Minibinder swaps against a bacterial ubiquinone biosynthesis O-methyltransferase

The binder covered a largely hydrophobic surface of a bacterial ubiquinone biosynthesis O-methyltransferase, formed by a helix near the N-terminus, a later helical stretch rich in aromatic residues and a proline-rich loop, with several arginines among them. All structures and outcomes here were computed, and no assay was involved.

Target sequence: MSDTVDNPFFARLWTAMSAREPESLRRLRRENLAGLSGRVLEVGAGTGTNFEFYPDTVTEVVAVEPEHRLAVLAERAASSAPIPVTVETETVEKFLDGGQFDAVVCSLVLCSVDNPEQVVGQLFSVLHPGGELRYLEHIAGAGARARLQRFADATFWPRLLGNCHTHRHTEATIVGAGFQVTGARRDWTFPAWVPLPVAEFAIGVAIKPA

Starting 64-residue binder, the first baseline: SIFTKEDKEKMLQYAKLYAAVVPNDPNAVRIGNRAISILERLIDGDDDDEEEDELIRLFIYMVL

Predicted structure:
């Protein structure tokens, strides 16, 4: 996160909300992680809400969470996970020289990074050829929703919600980094007519070409 | 309570904006107004675990 965004309030709010995560979002996480195998890098682990959903074919997860209050909770979640999970408080850059991964997982994190193109480029570089990016992200809508998103992003949303920006073209950023999106869909936790900045999610798989 | 008084004041500001920004959805207005009502009690009074739990669920609705 940028040095202007570290907000203890966000860590407390996210902790409270993630402890009560709706079944609709839990089902999306379960779907998004199904079929993964090998060594996985998870970016922005938060409180570790994904860890219970990793399949047995995953040999290990390296989970990055630079916010130390959240990282403590992620470490507790890691101790109960069905597969080995190691929580790291450093950024993805630590792994550019050493680690190669079969998959990368981004769940509700790319909205909060200052430079999503740079981060996604780094994720591309840490994957084996043929490796996967699994993403579950808030996305830019169209029409009136896009106007609401831009207003929220310019005013209160990033300050309240950990630098989160609701109006991002995340799949275009993923393609621009060299990924091939091979399975993508949209879903909503609320009806599409509900005028929320974050009601719509993109859920997908993108492949680093062989 | 996990939240400081300052946290609750920020949450109150957000709930008021939420209720004002989505005026044509009566469910959004009800949820925002319920969150405002709870926050005004929690800021001025004793913590209440059931109201705090409801508040968090309302915030899940408003931000996720």
């Amino acid at each position: 996160m940028s040095d202007t965004v570290d907000n203890p309030f966000f860590a407390r709010l996210w902790t409270a909300m993630s402890a009560r995560e709706p079944e609709s979002l839990r089902r999306l996480r379960r779907e998004n992680l199904a079929g993964l195998s090998g060594r996985v890098l998870e970016v922005g682990a938060g409180t570790g809400t994904n860890f219970e959903f990793y399949p047995d074919t995953v040999t290990e997860v390296v989970a990055v969470e630079p916010e130390h209050r959240l990282a403590v909770l992620a470490e507790r979640a890691a101790s109960s996970a069905p597969i080995p999970v190691t929580v790291e408080t450093e950024t993805v850059e630590k792994f550019l020289d050493g680690g190669q991964f079969d998959a990368v997982v981004c769940s509700l994190v790319l909205c909060s990074v200052d430079n999503p193109e740079q981060v996604v480029g780094q994720l591309f570089s840490v994957l084996h050829p043929g490796g996967e990016l699994r993403y579950l992200e808030h996305i830019a809508g169209a029409g009136a929703r896009a106007r609401l998103q831009r207003f929220a992003d310019a005013t209160f949303w990033p300050r309240l919600l950990g630098n989160c920006h609701t109006h991002r073209h995340t799949e275009a950023t993923i393609v621009g980094a060299g990924f091939q999106v091979t399975g993508a869909r949209r879903d909503w936790t609320f009806p599409a007519w509900v005028p929320l900045p974050v009601a719509e999610f993109a859920i997908g798989v993108a492949i680093k070409p062989a | 309570s996990i939240f400081t008084k300052e946290d609750k004041e920020k949450m109150l500001q957000y709930a008021k904006l939420y209720a004002a920004v989505v005026p044509n959805d009566p469910n959004a207005v009800r949820i925002g107004n319920r969150a405002i009502s709870i926050l005004e009690r929690l800021i001025d009074g004793d913590d209440d675990d059931e109201e705090e739990d409801e508040l968090i669920r309302l915030f899940i609705y408003m931000v996720l």

Round 1. Leu17Ser/Asp53Glu changed a leucine resting on target Phe156 and an aspartate salt-bridged to target Arg20. Predicted affinity turned out higher, and the pair entered the baseline. Ser17 still touched Phe156, while Glu53 kept the salt bridge and also packed against the arginine. Glutamate's extra reach may have helped, though neither swap was tested alone.

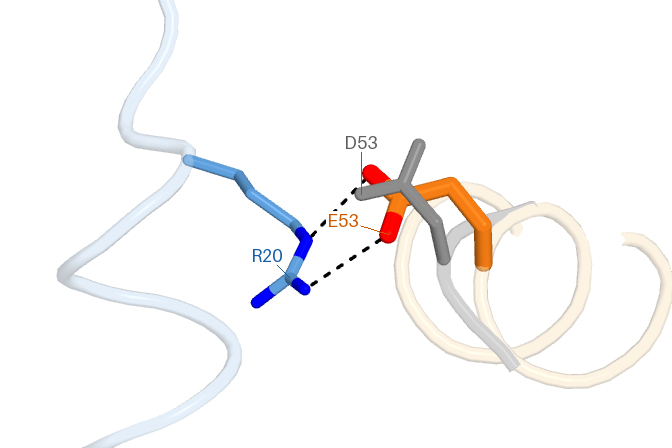
Asp53Glu beside target Arg20, with the old side chain gray, the new one orange and target residues blue. The close-ups each come from a single predicted structure, whose polar contacts are dashed; some don't hold up in repeat predictions, and the text doesn't count them.

Round 2. Ile2Val/Lys10Leu replaced an isoleucine that grazed target Arg12, Ala16 and Arg20, and a lysine lying against target Phe9 and Leu160. Compared with the baseline, the variant showed a predicted loss of affinity and was dropped. Val2 brushed only Arg12, and Leu10 kept Phe9 but lost Leu160. Lysine's long chain may have spanned the two hydrophobic residues better.

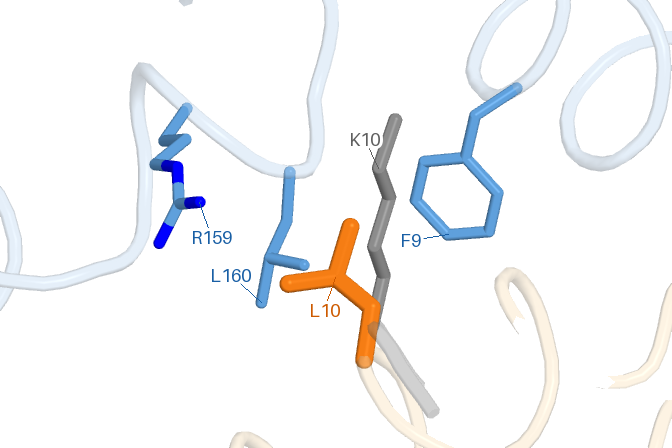
Lys10Leu with target Phe9, Arg159 and Leu160.

Round 3. Lys10Glu/Leu64Ile reversed that lysine's charge and altered the terminal leucine, which sat on target Trp14. The variant underperformed the baseline in modelled binding and was set aside. Glu10 kept both neighbors, while Ile64 added target Met17 and backbone hydrogen bonds to target His138 and Arg145. These contacts did not explain the decline.

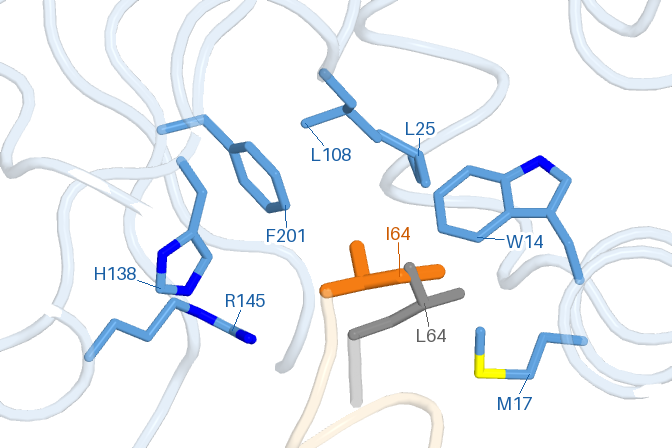
Leu64Ile with target Trp14, Met17, His138 and Arg145.

Round 4. Ile60Glu/Val63Trp changed two residues of the binder's third helix. Ile60 had touched target Met17, Arg20 and Pro22, and Val63 target Met17 and Leu161. Computed affinity came out much lower, so the baseline stood. Glu60 lost Pro22, while Trp63 added target Trp14, Trp157 and Cys164. A charge against a nonpolar patch, a crowded indole ring or both could have outweighed the added contacts.

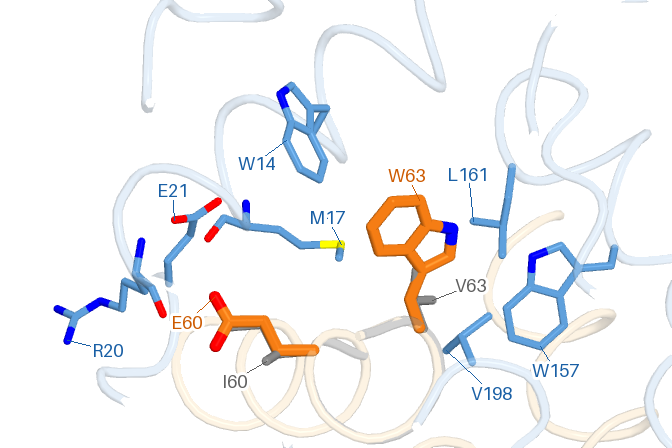
Ile60Glu/Val63Trp with target Trp14, Met17, Arg20, Trp157 and Leu161.

Round 5. Asp7Asn/Val63Ile enlarged the same valine and neutralized an aspartate that lay on target Phe9 and paired with target Arg12. The variant showed a large predicted loss of affinity and was discarded. It could not be placed reliably on the target, so its contacts were unknown. Asparagine cannot form a salt bridge, which made the swap at position 7 a plausible cause.

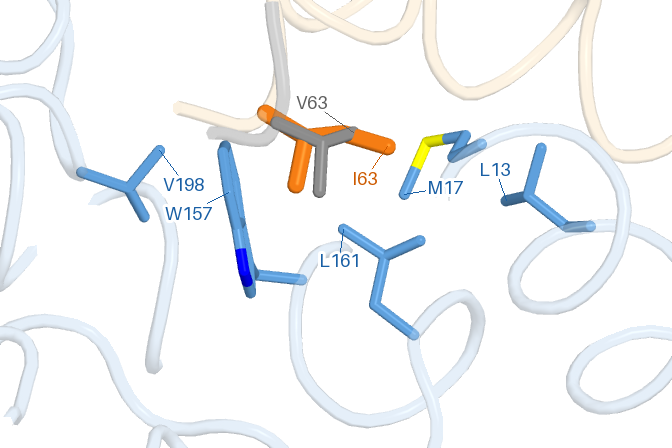
Val63Ile laid onto the earlier design's pose, with target Met17, Trp157 and Leu161.

Round 6. Ile2Asn/Ser17Trp replaced the loosely engaged isoleucine and the serine on target Phe156. Modelled binding fell far short of the baseline, which was kept. Asn2 remained peripheral, and the new tryptophan reached target Phe156, Trp157 and Pro197. The binder shifted, however, and its Glu53 and Ile56 stopped packing on target Arg20 and Met17, respectively. The bulky ring may have levered it out of position.

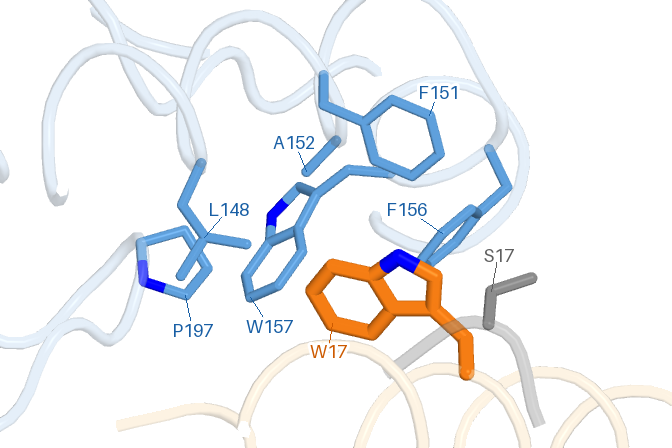
Ser17Trp with target Phe151, Phe156, Trp157 and Pro197.

Round 7. Ile60Phe/Val63Ile enlarged both third-helix residues that flanked target Met17. Predicted affinity was much lower, and the pair was not kept. Phe60 added target Glu21 and Ile63 kept the valine's partners. The binder's N-terminal residues gained contacts, but its Phe59 lost target Leu13. A rigid ring at position 60 may have disturbed the seating of the helix.

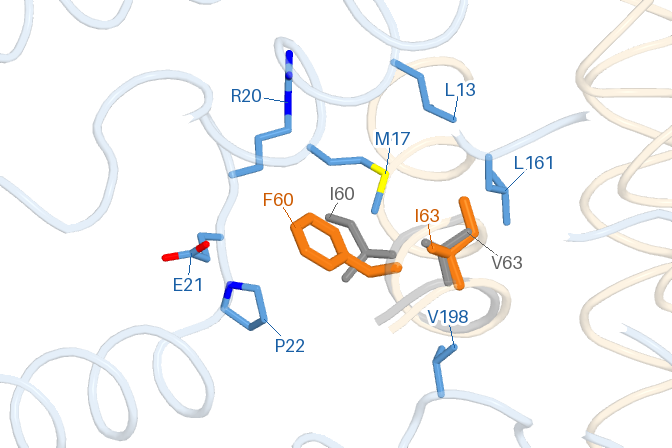
Ile60Phe/Val63Ile with target Leu13, Met17, Arg20, Glu21, Pro22 and Leu161.

Round 8. Val22Phe/Val63Ile changed a loop valine on target Pro195 and the valine on target Met17 and Leu161. The variant showed a predicted gain in affinity and became the baseline. Phe22 met target Ala144 and Pro197, while Ile63 retained only Met17. Aromatic rings pack well on proline, a possible source of the gain. Since Ile63 was tolerated here, suspicion for rounds 5 and 7 fell mainly on Asp7Asn and Ile60Phe.

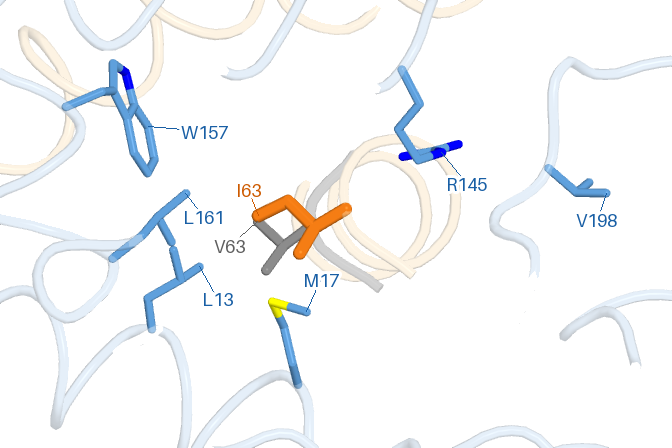
Val63Ile with target Leu13, Met17, Trp157 and Leu161.

Round 9. Ser17Tyr/Glu53Lys replaced the serine, by then against target Phe151, and the glutamate paired with target Arg20. The variant was predicted to bind far less well than the baseline and was dropped. Tyr17 touched both Phe151 and target Phe156, Lys53 hardly reached Arg20, and binder Phe22 slid from target Pro197 to Pro195. Trading a salt bridge for like charges probably hurt, and bulk at position 17 may have too.

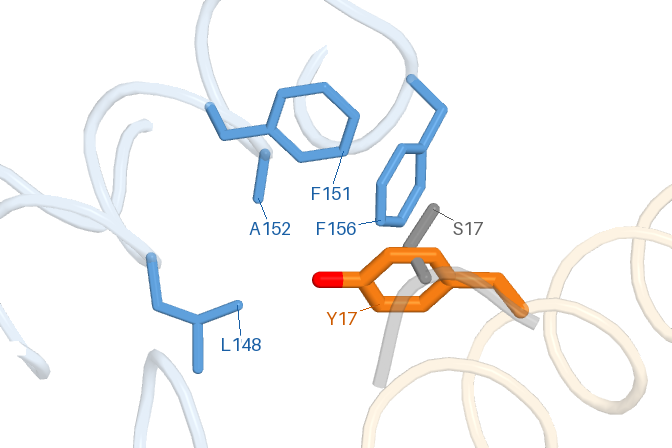
Ser17Tyr with target Leu148, Phe151, Ala152 and Phe156.

Round 10. Asp7Ser/Ile63Leu removed the acid paired with target Arg12 and reshaped the residue on target Met17. Computed affinity turned out much lower, leaving the baseline unchanged. No dependable binding pose emerged. The resemblance to round 5 pointed to the missing aspartate, although Leu63 could have contributed.

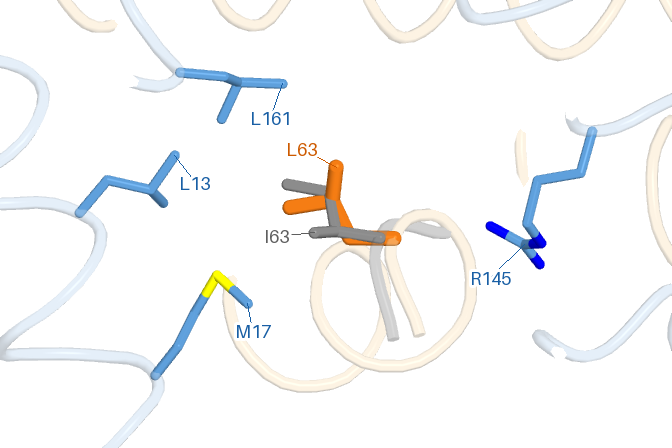
Ile63Leu laid onto the earlier design's pose, with target Leu13, Met17 and Leu161.

Round 11. Tyr14Arg/Asp25Leu changed a tyrosine on target Trp157 and Leu161 and an aspartate that skimmed target Pro195 and Pro197. Against the baseline, the variant lost predicted affinity and was not carried forward. Arg14 touched target Phe156, Trp157 and Leu160 but not Leu161, and the new leucine settled on Pro195. A charged group was probably a poor match for that hydrophobic cluster.

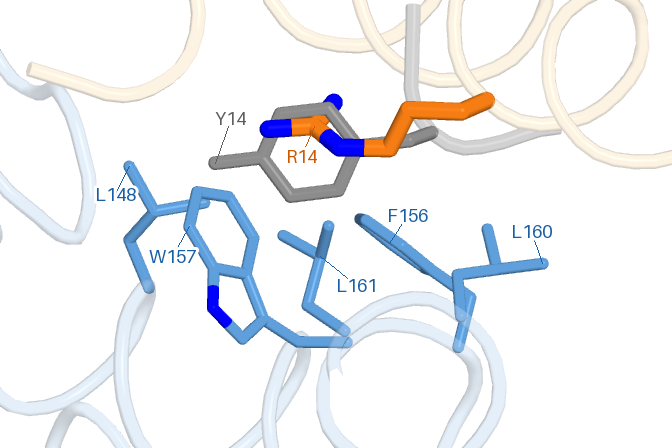
Tyr14Arg with target Phe156, Trp157, Leu160 and Leu161.

Round 12. Gln13Glu/Tyr14Phe altered a glutamine with no consistent target contact and the same tyrosine on target Trp157 and Leu161. The variant outperformed the baseline in modelled binding and replaced it. Glu13 formed a salt bridge with target Arg159 and lay against target Leu160. Phe14 engaged target Phe156, Trp157, Leu160 and Leu161, while binder Tyr18 gained Phe156 and binder Asp25 gained target Pro197. Both the new charge pair and a ring with no hydroxyl to bury may have helped.

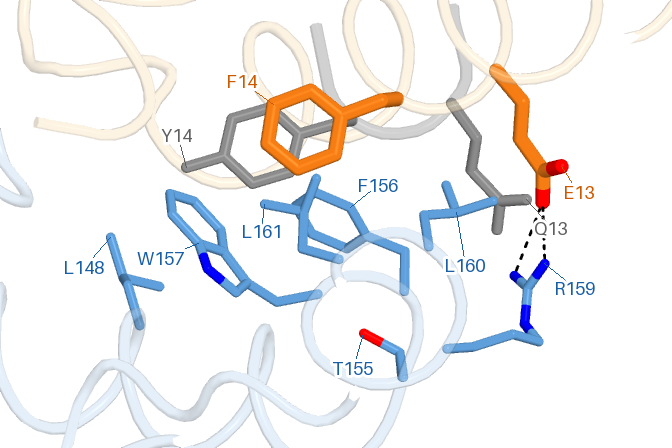
Gln13Glu/Tyr14Phe with target Phe156, Trp157, Arg159, Leu160 and Leu161.

Round 13. Phe22Arg/Leu64Val replaced the ring on target Leu148 and Pro197 and shortened the terminal leucine. That leucine had touched target Trp14, Met17 and Leu25, with a backbone hydrogen bond to target Thr189. Predicted affinity was lower, and the baseline stayed. Val64 kept only Trp14, Arg22 traded Pro197 for target Pro195, and binder Tyr18 and Asp25 also left Pro197. Thinner packing at both sites was a likely reason.

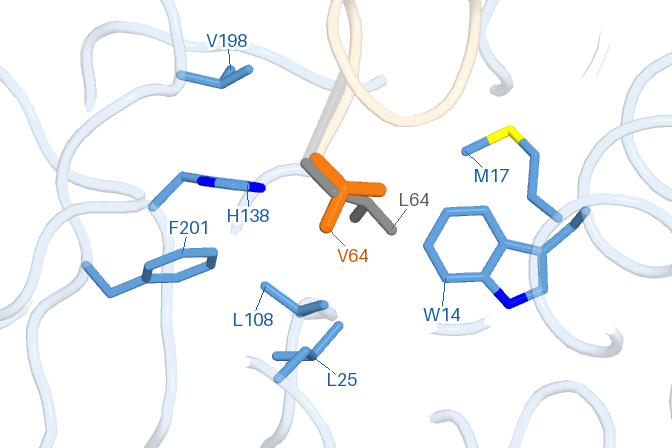
Leu64Val with target Trp14, Met17 and Leu25.

Round 14. Asp7Tyr/Tyr61Trp changed the aspartate on target Phe9 and Arg12 and a tyrosine on target Phe190 and Leu196. The variant showed a steep drop in predicted affinity and was discarded. As with the other replacements of Asp7, its placement was uncertain. This again implicated the salt bridge and left Trp61 hard to judge.

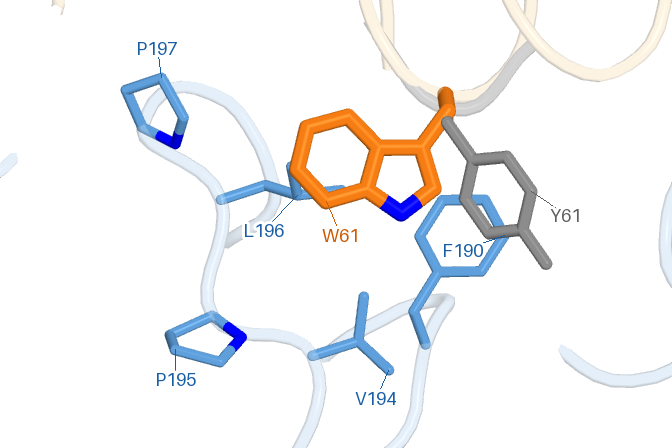
Tyr61Trp laid onto the earlier design's pose, with target Phe190, Pro195 and Leu196.

Round 15. Phe3Tyr/Ile31Met changed a ring on target Arg12 and Leu13 and an isoleucine on target Leu196. In modelled binding the variant trailed the baseline by a wide margin and was not kept. Tyr3 lay against target Leu160 instead, Met31 had no stable partner, and binder Asp25 lost target Pro197. The added hydroxyl or the more flexible methionine may have loosened these hydrophobic contacts.

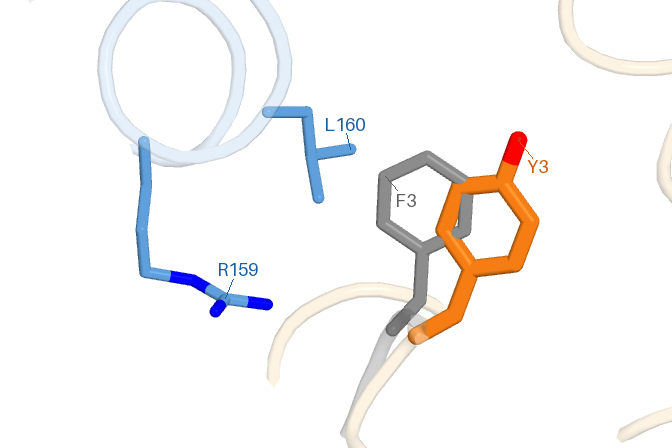
Phe3Tyr, with the old binder laid onto the new pose, near target Arg159 and Leu160.

The best design was the baseline from round 12, carrying Gln13Glu/Tyr14Phe/Leu17Ser/Val22Phe/Asp53Glu/Val63Ile. It was predicted to bind far better than the start, with a confidently modelled interface.

Final binder sequence: SIFTKEDKEKMLEFAKSYAAVFPNDPNAVRIGNRAISILERLIDGDDDDEEEEELIRLFIYMIL

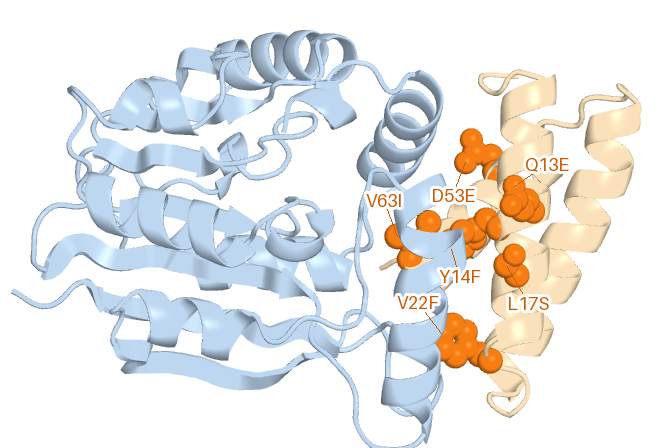
The final complex, with the target pale blue, the binder pale orange and side chains that differ from the start as orange spheres.

The predictions favored a hydrophobic interface bordered by acids facing the target's arginines, though every swap came in a pair, so single-position preferences remain inferences. Binder Asp7 paired with target Arg12, Glu13 with Arg159 and Glu53 with Arg20. Asp7 looked the least dispensable, as every variant without it lacked a reliable pose.

For packing, the predictions favored binder Phe14 in the target's Phe156, Trp157, Leu160 and Leu161 cluster, a small residue at binder position 17, and Phe22 on target Leu148 and Pro197. They also favored the binder's aliphatic Ile60, Ile63 and Leu64 around target Met17. Binder Phe3, Lys10, Ile31 and Tyr61 appeared best left alone. Designs fared worse with large rings at binder positions 17, 60 or 63, positive charge at 14, 22 or 53, an acid at 60, or a beta-branched residue at 64, even when the swap added contacts.